A binder at this site on the Arabidopsis thaliana F-box protein At1g48060 faced a mixed chemical problem. Aromatic rings lay among charged side chains and exposed loop backbone, so covering the greasy surface also meant finding partners for polar groups that would lose contact with water. All structures and binding effects described here were computed, and none was measured.

The target sequence: MKPQEEEEKNENMARKRSKSSSSLSIPLDIATDIFLRLPAKSVVRFSCVAKHWSSITTAPYFTNSFETRPNLLFFFKEADRFFVVTVPKPNRRPNESVSHTSSQILDSYQTPYPKHSCFTIKTESVHGLICFQRGTKPIVWNPTMRKFKPLRKPDKSWESLTVFLGYDPLERTHKVVAMPCDKASDECRILTLGSADQESWRTVKTNYKHHPSRGNRKNNYGPCRCINGVLYYLAEIDRHRLIGKFAFLGHSNVKNSLPMWVLEGEKKGEWSTYNFLPLSHYDRRLEFHFKLIGITNDGELIYVPNTVFKTFEVIYIDPIRKTFSLVKYEGVADKGFRQRNGLGEDKPLRGIQYSPNHVETLLSL

The starting binder, a 122-residue nanobody: DVQLVESGGGLVQPGGSLRLSCVASGFTFHSYSMGWVRQAPGKGLEWVSIISNHGEKGYADSVKGRFAISRDNAKNTLYLQMNRLKPEDTAVYYCAAQIETTFKGEWTFDYAGQGTQVTVSS

Folding the sequences together gives this model.
């Protein structure tokens, strides 16, 4: 079990370090390697202990290199509090086509939710950040560092917009992209996070007049991915054009399969269609208790429950390996969790959002 | 086609009881979360109660301890037992299917019935 073994190793190194004298030095490259493999909580804790460790963990090289395993982020709002839970993705079992397991949550916390804020839409998690919209105002969130950063409006004249979040691997920066969504435009606004110069919006021309497709009330997600510095999203310009390397999941209650469209190569513009078995194939009782929310970076379909009372279960389906995993996560939504967090026991959790493929980042907002 | 037919409303004195029923057809009833919403005169929709497909129950604060939701999957029927009724409970009550919440915490549903009137007065 790699994560548990690494965490135990890291805790042992921390104990050894606290016993060492301050005159004992560890080579910088070795110390950096050790810290890069620690959980974010441990890195933050050690950076509070010594100035030398703080200088390592706050340096641009370190913060740009620090990244943990992808996990599922689960969050919701109650009153003026924002509740955040991280659950681990299950380990693959090469010989097991169907599994039912239990797992512990990795972390949970609550933080004040800004008064008078009403987030309506979020992006996917991209290199550990999520961007919300409050009307036409973007707000960037780092769940690891527990910080929100409101951004300037991209354009004062826009009455509606869609926000995307991307990551440029060459620059090692996040970019926020905003587009008007009420009519087609060949302009967008881009803001680079962490820039030394006040983080301002710049105008970029696109090749076509278009606007992003909207989600519906039941599905807040417009499909969007950032792959190798390229932002892919569904747009309305030509109904049979899909831009980028990207998978769409069809929803059909009357079909015995789920179509998925995958762009196979950037240069060719070729699309492949995959038909996956619906959830009802594995268990008819689960079909309407769960909804599809996305795909892991490993190509697994993720299903979450429509409502969360005392039990929190997630289904992972690998359509290539033809495996089915149901994981019951302990320590969330149950009586103990509700008592520790001051939540009522006679209501489901409300306003739940999920972000698959979430990694921890130490990026300062 | 999905149909939800409510019944059991009527006029009742304060402190009285009513039992609402909702007969569902056109979908696999036992797979859905079901619930009740209400609309008082001149007001918006208010969530009242929900029962999950697993039988887990939730109630709005204004009705907790007085109302009891239940379902009979063999009869495709949803129930709401309303006890110790108050004038504030006067509303049209709607049966709703596939209830969930938006990110804002607002209740949404895919289907609702025509409603049944409940009036609590002397």
């Amino acid at each position: 079990m790699k994560p548990q073994e690494e965490e135990e190793k890291n805790e042992n190194m921390a104990r050894k370090r606290s016993k060492s004298s301050s005159s004992l030095s560890i080579p910088l490259d070795i110390a950096t390697d050790i810290f890069l493999r620690l959980p974010a909580k441990s890195v933050v804790r050690f950076s509070c202990v010594a100035k030398h460790w703080s200088s390592i963990t706050t340096a641009p090289y370190f913060t740009n290199s620090f990244e943990t395993r992808p996990n599922l982020l689960f969050f919701f709002k109650e009153a003026d509090r924002f509740f955040v839970v991280t659950v681990p993705k299950p380990n693959r079992r090469p010989n097991e086509s169907v599994s039912h397991t239990s797992s512990q949550i990795l972390d949970s916390y609550q933080t004040p939710y800004p008064k008078h804020s009403c987030f309506t839409i979020k992006t996917e998690s991209v290199h550990g950040l999520i961007c919300f919209q409050r009307g036409t105002k973007p707000i960037v969130w780092n769940p690891t560092m527990r910080k929100f950063k409101p951004l300037r409006k991209p354009d004062k004249s826009w009455e509606s917009l869609t926000v995307f979040l991307g990551y440029d691997p060459l620059e090692r920066t996040h970019k926020v992209v905003a587009m008007p969504c009420d009519k087609a435009s060949d302009e967008c606004r881009i803001l680079t996070l962490g820039s030394a110069d006040q983080e301002s919006w710049r105008t970029v021309k696109t090749n076509y007049k278009h606007h992003p497709s909207r989600g519906n009330r039941k599905n807040n997600y417009g499909p969007c991915r950032c792959i190798n510095g390229v932002l892919y999203y569904l747009a309305e310009i030509d109904r049979h054009r899909l831009i980028g390397k990207f998978a769409f999941l069809g929803h059909s209650n009357v079909k015995n399969s789920l179509p998925m469209w995958v762009l196979e190569g950037e240069k060719k513009g070729e699309w492949s269609t995959y038909n996956f078995l619906p959830l009802s194939h594995y268990d008819r009782r689960l079909e309407f208790h769960f909804k599809l929310i996305g795909i892991t970076n490993d190509g697994e379909l993720i299903y979450v429950p429509n409502t969360v009372f005392k039990t929190f279960e997630v289904i992972y389906i690998d359509p290539i390996r033809k495996t089915f995993s149901l994981v019951k996560y302990e320590g969330v939504a149950d009586k103990g969790f509700r008592q520790r967090n001051g939540l009522g026991e006679d209501k489901p959790l409300r306003g739940i959002q999920y972000s698959p493929n979430h990694v921890e980042t130490l990026l300062s907002l | 086609d999905v149909q939800l037919v409510e019944s059991g409303g009527g006029l009742v004195q304060p402190g009285g009881s009513l039992r609402l029923s909702c007969v569902a057809s056109g979908f696999t009833f036992h797979s859905y979360s079901m619930g009740w919403v209400r609309q008082a005169p001149g007001k918006g929709l208010e969530w009242v109660s929900i029962i999950s497909n697993h039988g887990e129950k939730g109630y709005a604060d204004s009705v907790k301890g007085r109302f009891a939701i239940s379902r009979d999957n063999a009869k495709n029927t949803l129930y709401l037992q309303m006890n110790r009724l108050k004038p504030e409970d006067t509303a049209v009550y709607y049966c709703a299917a596939q209830i969930e919440t938006t990110f804002k915490g607002e209740w949404t549903f895919d289907y609702a019935g025509q409603g049944t009137q409940v009036t609590v007065s002397s």

Residues were numbered sequentially along each chain, without an antibody numbering scheme. Each round was compared with the reference, meaning the best design up to that point, initially the starting nanobody.

## Round 1: N53H+Y59K

Binder N53 lay against target H289 and hydrogen-bonded to it, while binder Y59 shared a backbone hydrogen bond with target D346. With N53H+Y59K, the design ranked worse. It could not be placed reliably on the target, so contacts offered no explanation, and the reference stayed.

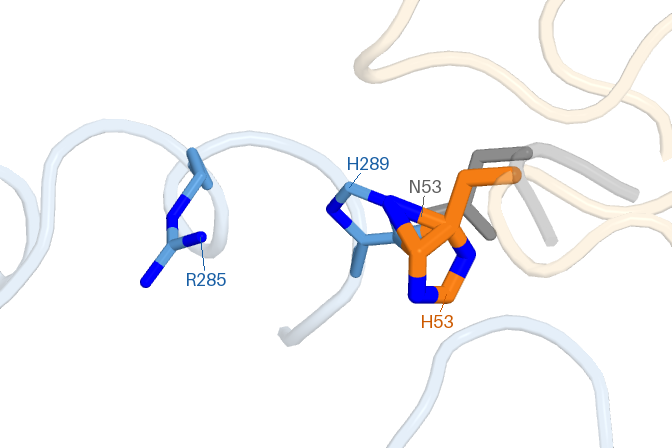
N53H is shown near target R285 and H289, with the old side chain gray, the new one orange and target residues blue. Only one of the repeated predictions is pictured each time, with dashes for its possible hydrogen bonds; the description keeps to bonds found in a majority of the models.

## Round 2: I50S+N53T

I50S+N53T replaced the isoleucine touching target F309 and P348, along with the asparagine bonded to target H289. The pair ranked worse and was dropped. Its binding geometry was uncertain. Serine may have offered too little in exchange for the lost hydrophobic contact, but its effect could not be separated from threonine's.

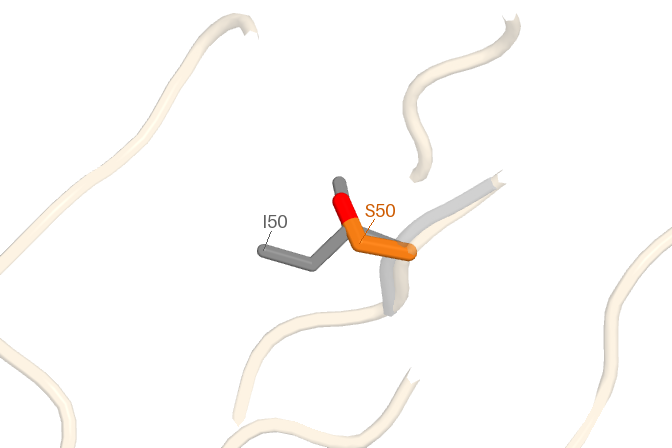
I50S is shown with the reference laid onto the new pose and no target residue near enough to draw.

## Round 3: I50D+N53Y

I50D+N53Y changed the same two residues, the first against target F309 and P348, the second against target H289. This variant ranked better and became the reference.

Binder D50 still touched target F309 and formed a salt bridge with target R350, while binder Y53 rested against target L286 and H289. Binder W47 gained contact with target P348 and R350, and binder S31 bonded to the backbone of target R284. Losses included the salt bridge from binder E100 to target K291. Pairing a charge with the arginine and laying a broad ring against the helix plausibly outweighed those losses, though neither substitution was tested alone.

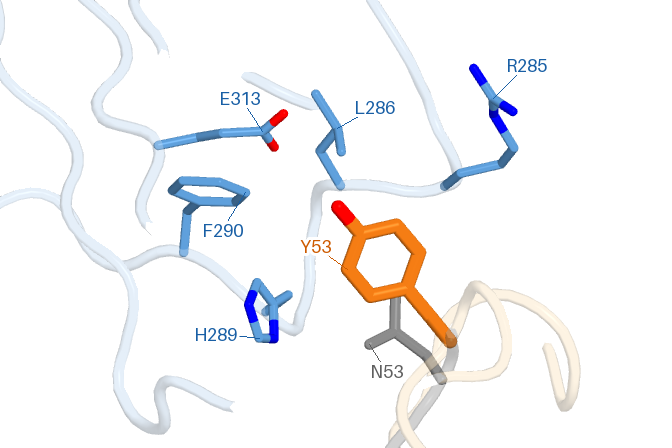
N53Y is shown with target R285, L286, H289, F290 and E313.

## Round 4: H54I

H54I replaced a histidine that had no consistent partner on the target. The design ranked about the same, leaving the reference in place. Isoleucine found no partner either, although binder K104 picked up a contact with target C118. A hydrophobic side chain apparently had nothing to cover here.

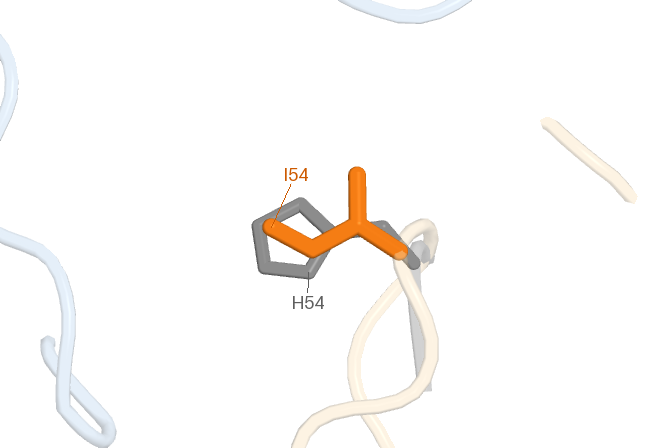
H54I is shown without target residues, none being close enough to draw.

## Round 5: E56M

Binder E56 touched target F309 and K310 and hydrogen-bonded to both the backbone and side chain of target T311. E56M ranked far worse and was discarded. No dependable complex emerged. Methionine has a similar reach to glutamate but lacks its strong hydrogen-bond acceptors, suggesting that this loop needed polar bonds as well as contact.

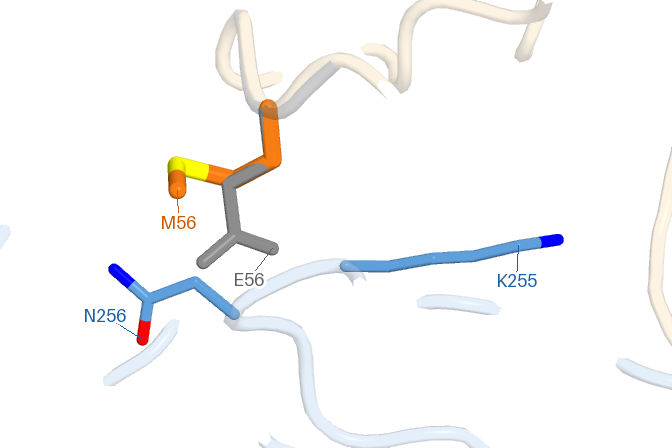
E56M is shown near target K255 and N256, with the reference superimposed on the new pose.

## Round 6: H54R

H54R put arginine in place of the histidine that lacked a steady target contact. It ranked better and was carried forward. Binder R54 formed a salt bridge with target E313, while contacts from binder S31 to target R285 and from binder E56 to target K310 lapsed. Length and positive charge probably let arginine use a partner that histidine and isoleucine had not engaged.

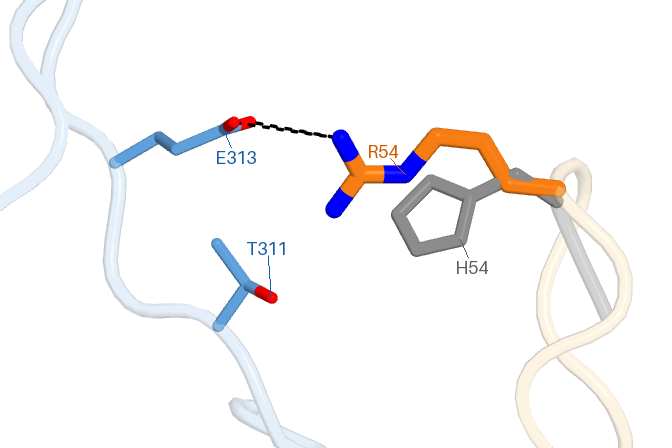
H54R is shown beside target T311 and E313.

## Round 7: E56R+Y59K+F103T

E56R+Y59K+F103T altered the glutamate against target F309, the tyrosine whose backbone bonded to target D346, and the phenylalanine among target F75, F82, F119 and Q353. The combination ranked far worse, so the reference held. The binder's placement was unresolved. Reversing a charge and removing a ring from an aromatic cluster were both plausible costs, but no single substitution could be blamed.

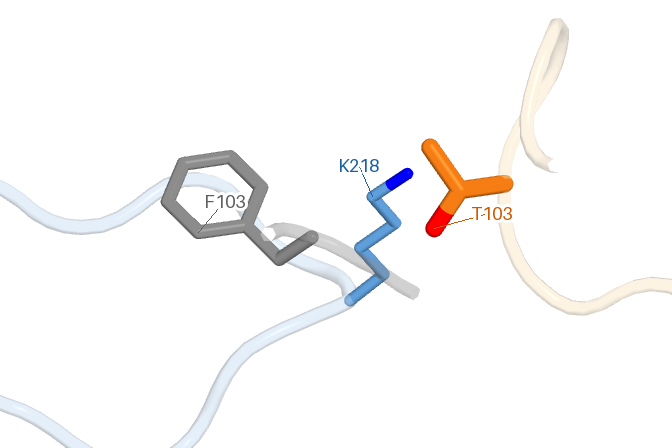
F103T is shown near target K218, with the reference overlaid on the new pose.

## Round 8: T101I+F103W+K104E

Binder T101 touched target R350 and bonded to the backbone of target G351. Binder F103 sat in the aromatic cluster, and binder K104 lay against target C118 and T120. Changing all three through T101I+F103W+K104E gave a design that ranked better and took over as the reference.

Binder I101 kept the arginine contact without the hydrogen bond. Binder W103 met target F75, F76, K77, F82 and Q353, and its backbone bonded to that lysine. Binder E104 only grazed target F119 and T120. Fuller occupation of the cluster by tryptophan's larger ring was a reasonable explanation, although the gain belonged to the three substitutions together.

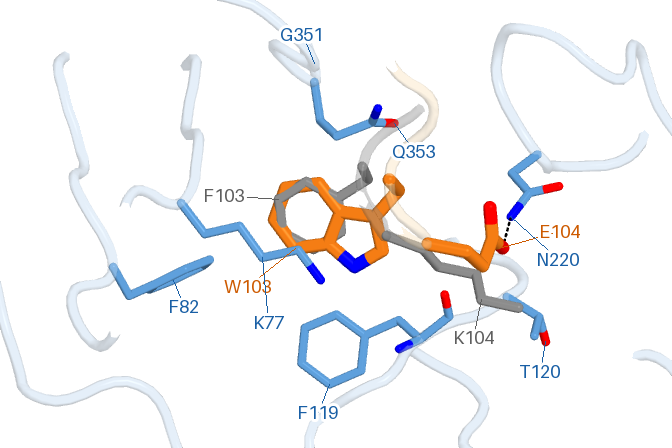
F103W and K104E are shown with target residues including K77, F82, F119, T120 and Q353.

## Round 9: E100Y+E104K

E100Y+E104K removed two glutamates. The first touched target N306 and hydrogen-bonded to target T307, and the second brushed target F119 and T120. The result ranked far worse and was set aside, with no trustworthy geometry to inspect. Earlier references had tolerated binder K104, which cast some suspicion on E100Y, but the combined shift toward positive charge may also have suited this lysine- and arginine-rich site poorly.

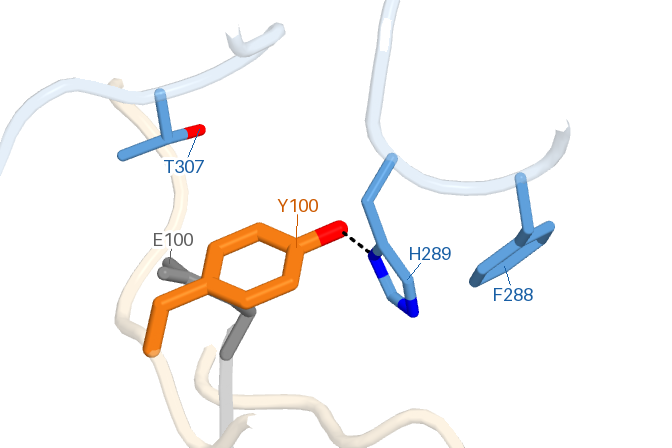
E100Y is shown with target F288, H289 and T307, the reference being laid onto the new pose.

## Round 10: R54T

R54T shortened the side chain that now hydrogen-bonded to target T311 as well as pairing with target E313. It ranked far worse, and arginine was retained. The variant had no reliable placement. Losing both interactions probably contributed, but did not fully explain the size of the drop, since histidine and isoleucine had been tolerated here in an earlier background.

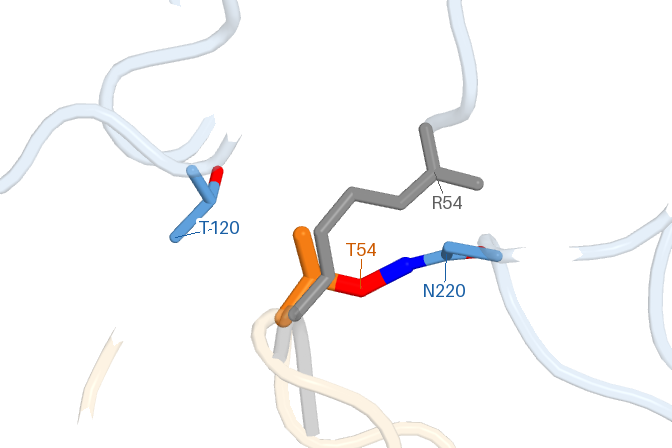
R54T is shown near target T120 and N220, with the reference superimposed on the new pose.

## Round 11: H30E

Binder H30 made no persistent contact with the target. With H30E the design ranked better, becoming the reference. The glutamate only skimmed target R285. Elsewhere, binder E56 gained a bond to the backbone of target T311, while binder R54 lost its bond to that threonine. These contacts explained little, though longer-range attraction to target R284 and R285 may have helped.

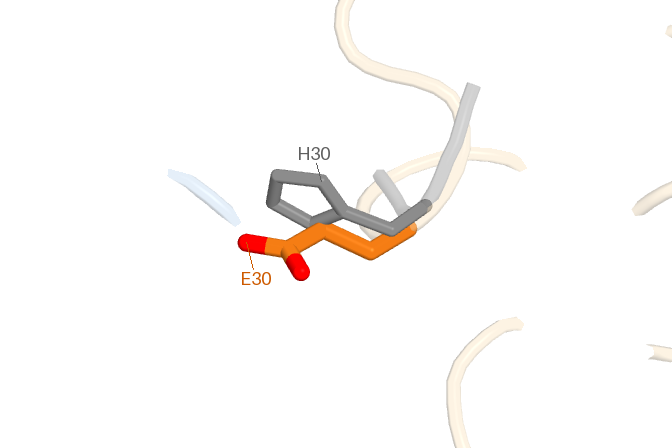
H30E is shown with no target residue close enough to appear.

## Round 12: I99D+I101W

I99D+I101W replaced two isoleucines that engaged target R350, the first through a backbone hydrogen bond and the second through packing. The variant ranked far worse and was not kept.

The backbone of binder D99 bonded to target T307 instead. Binder W101 still touched target R350, but binder D50 lost its salt bridge to that arginine. The added charge, bulk or both probably disturbed this region, and gains elsewhere, including a bond from binder T28 to target R284, did not compensate.

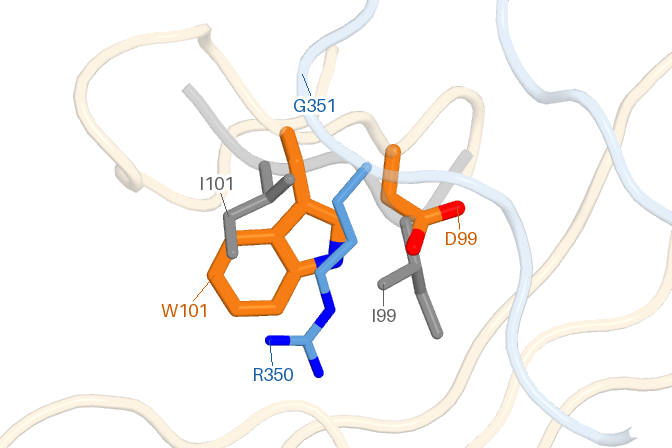
I99D and I101W are shown with target R350 and G351.

## Round 13: E100Y+W103Q

E100Y+W103Q replaced the glutamate at target N306 and T307 and the tryptophan in the aromatic cluster, which by now also touched target I121 and bonded to the backbone of target F119. This design ranked worse, leaving the reference unchanged.

Binder Y100 made only glancing contact with target K218 and R350. Binder Q103 touched target T120 and bonded to target Q353, but no longer met the phenylalanines. Binder E56 and I99 also lost hydrogen bonds, although binder E30 gained a salt bridge with target R284. Reduced aromatic packing and looser loop contacts were both likely costs.

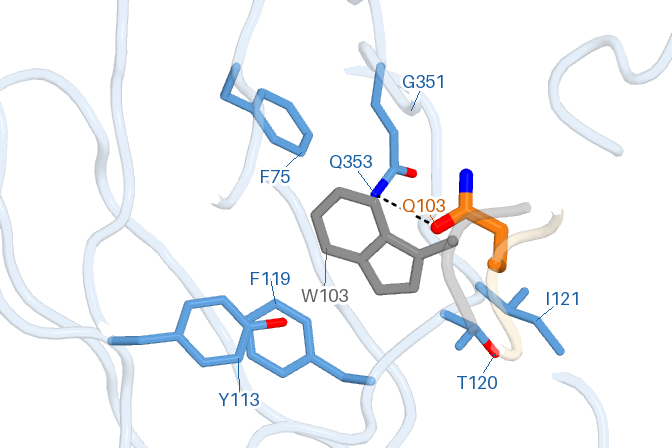
W103Q is shown with target residues including F75, F119, T120, I121 and Q353.

## Round 14: E56W

E56W replaced the glutamate that rested on target F309 and bonded to the backbone of target K310 and T311 and to the threonine's side chain. It ranked far worse and was dropped. No convincing arrangement of the complex was found. As with methionine, hydrophobic surface seemed unable to replace the carboxylate's hydrogen bonds.

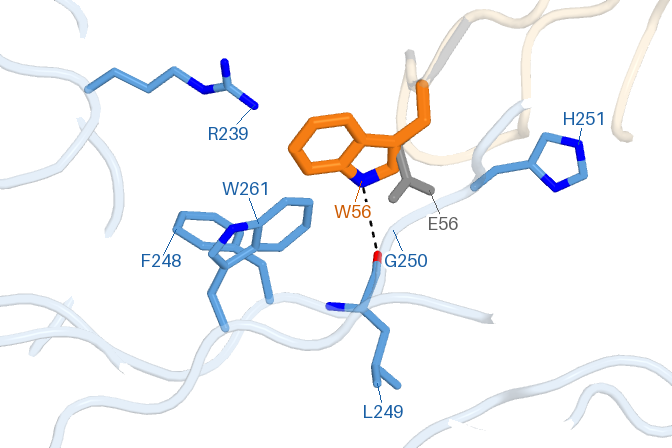
E56W is shown near target R239, F248, H251 and W261, with the reference overlaid on the new pose.

## What the predictions favored

The best design came from round 11 and carried H30E+I50D+N53Y+H54R+T101I+F103W+K104E. It ranked far better than the start, with moderate confidence in its predicted interface.

Its sequence: DVQLVESGGGLVQPGGSLRLSCVASGFTFESYSMGWVRQAPGKGLEWVSDISYRGEKGYADSVKGRFAISRDNAKNTLYLQMNRLKPEDTAVYYCAAQIEITWEGEWTFDYAGQGTQVTVSS

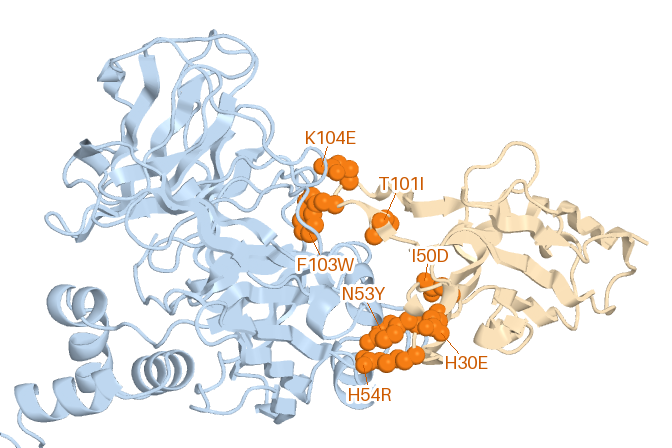
The final complex is shown with the target pale blue, the binder pale orange and side chains that differ from the start as orange spheres.

The clearest predicted preferences came from single substitutions in the binder: glutamate at 56 to accept hydrogen bonds from the target's K310–T311 loop, arginine at 54 to reach target E313, and glutamate at 30 near the target's basic helix. Grouped substitutions supported aspartate at binder position 50 opposite target R350, tyrosine at 53 against target H289, and tryptophan at 103 among the target's phenylalanines. Binder W47, I101 and W107 surrounded target R350, while binder E100 bonded to target T307.

The predictions argued against hydrophobic replacements at binder position 56 and threonine at 54. They also disfavored combinations that removed the ring at 103, put tyrosine at 100, or brought charge and bulk to 99 and 101. Overall, they favored a binder that met the target's rings with rings and gave its charged groups and loop backbone well-placed polar partners.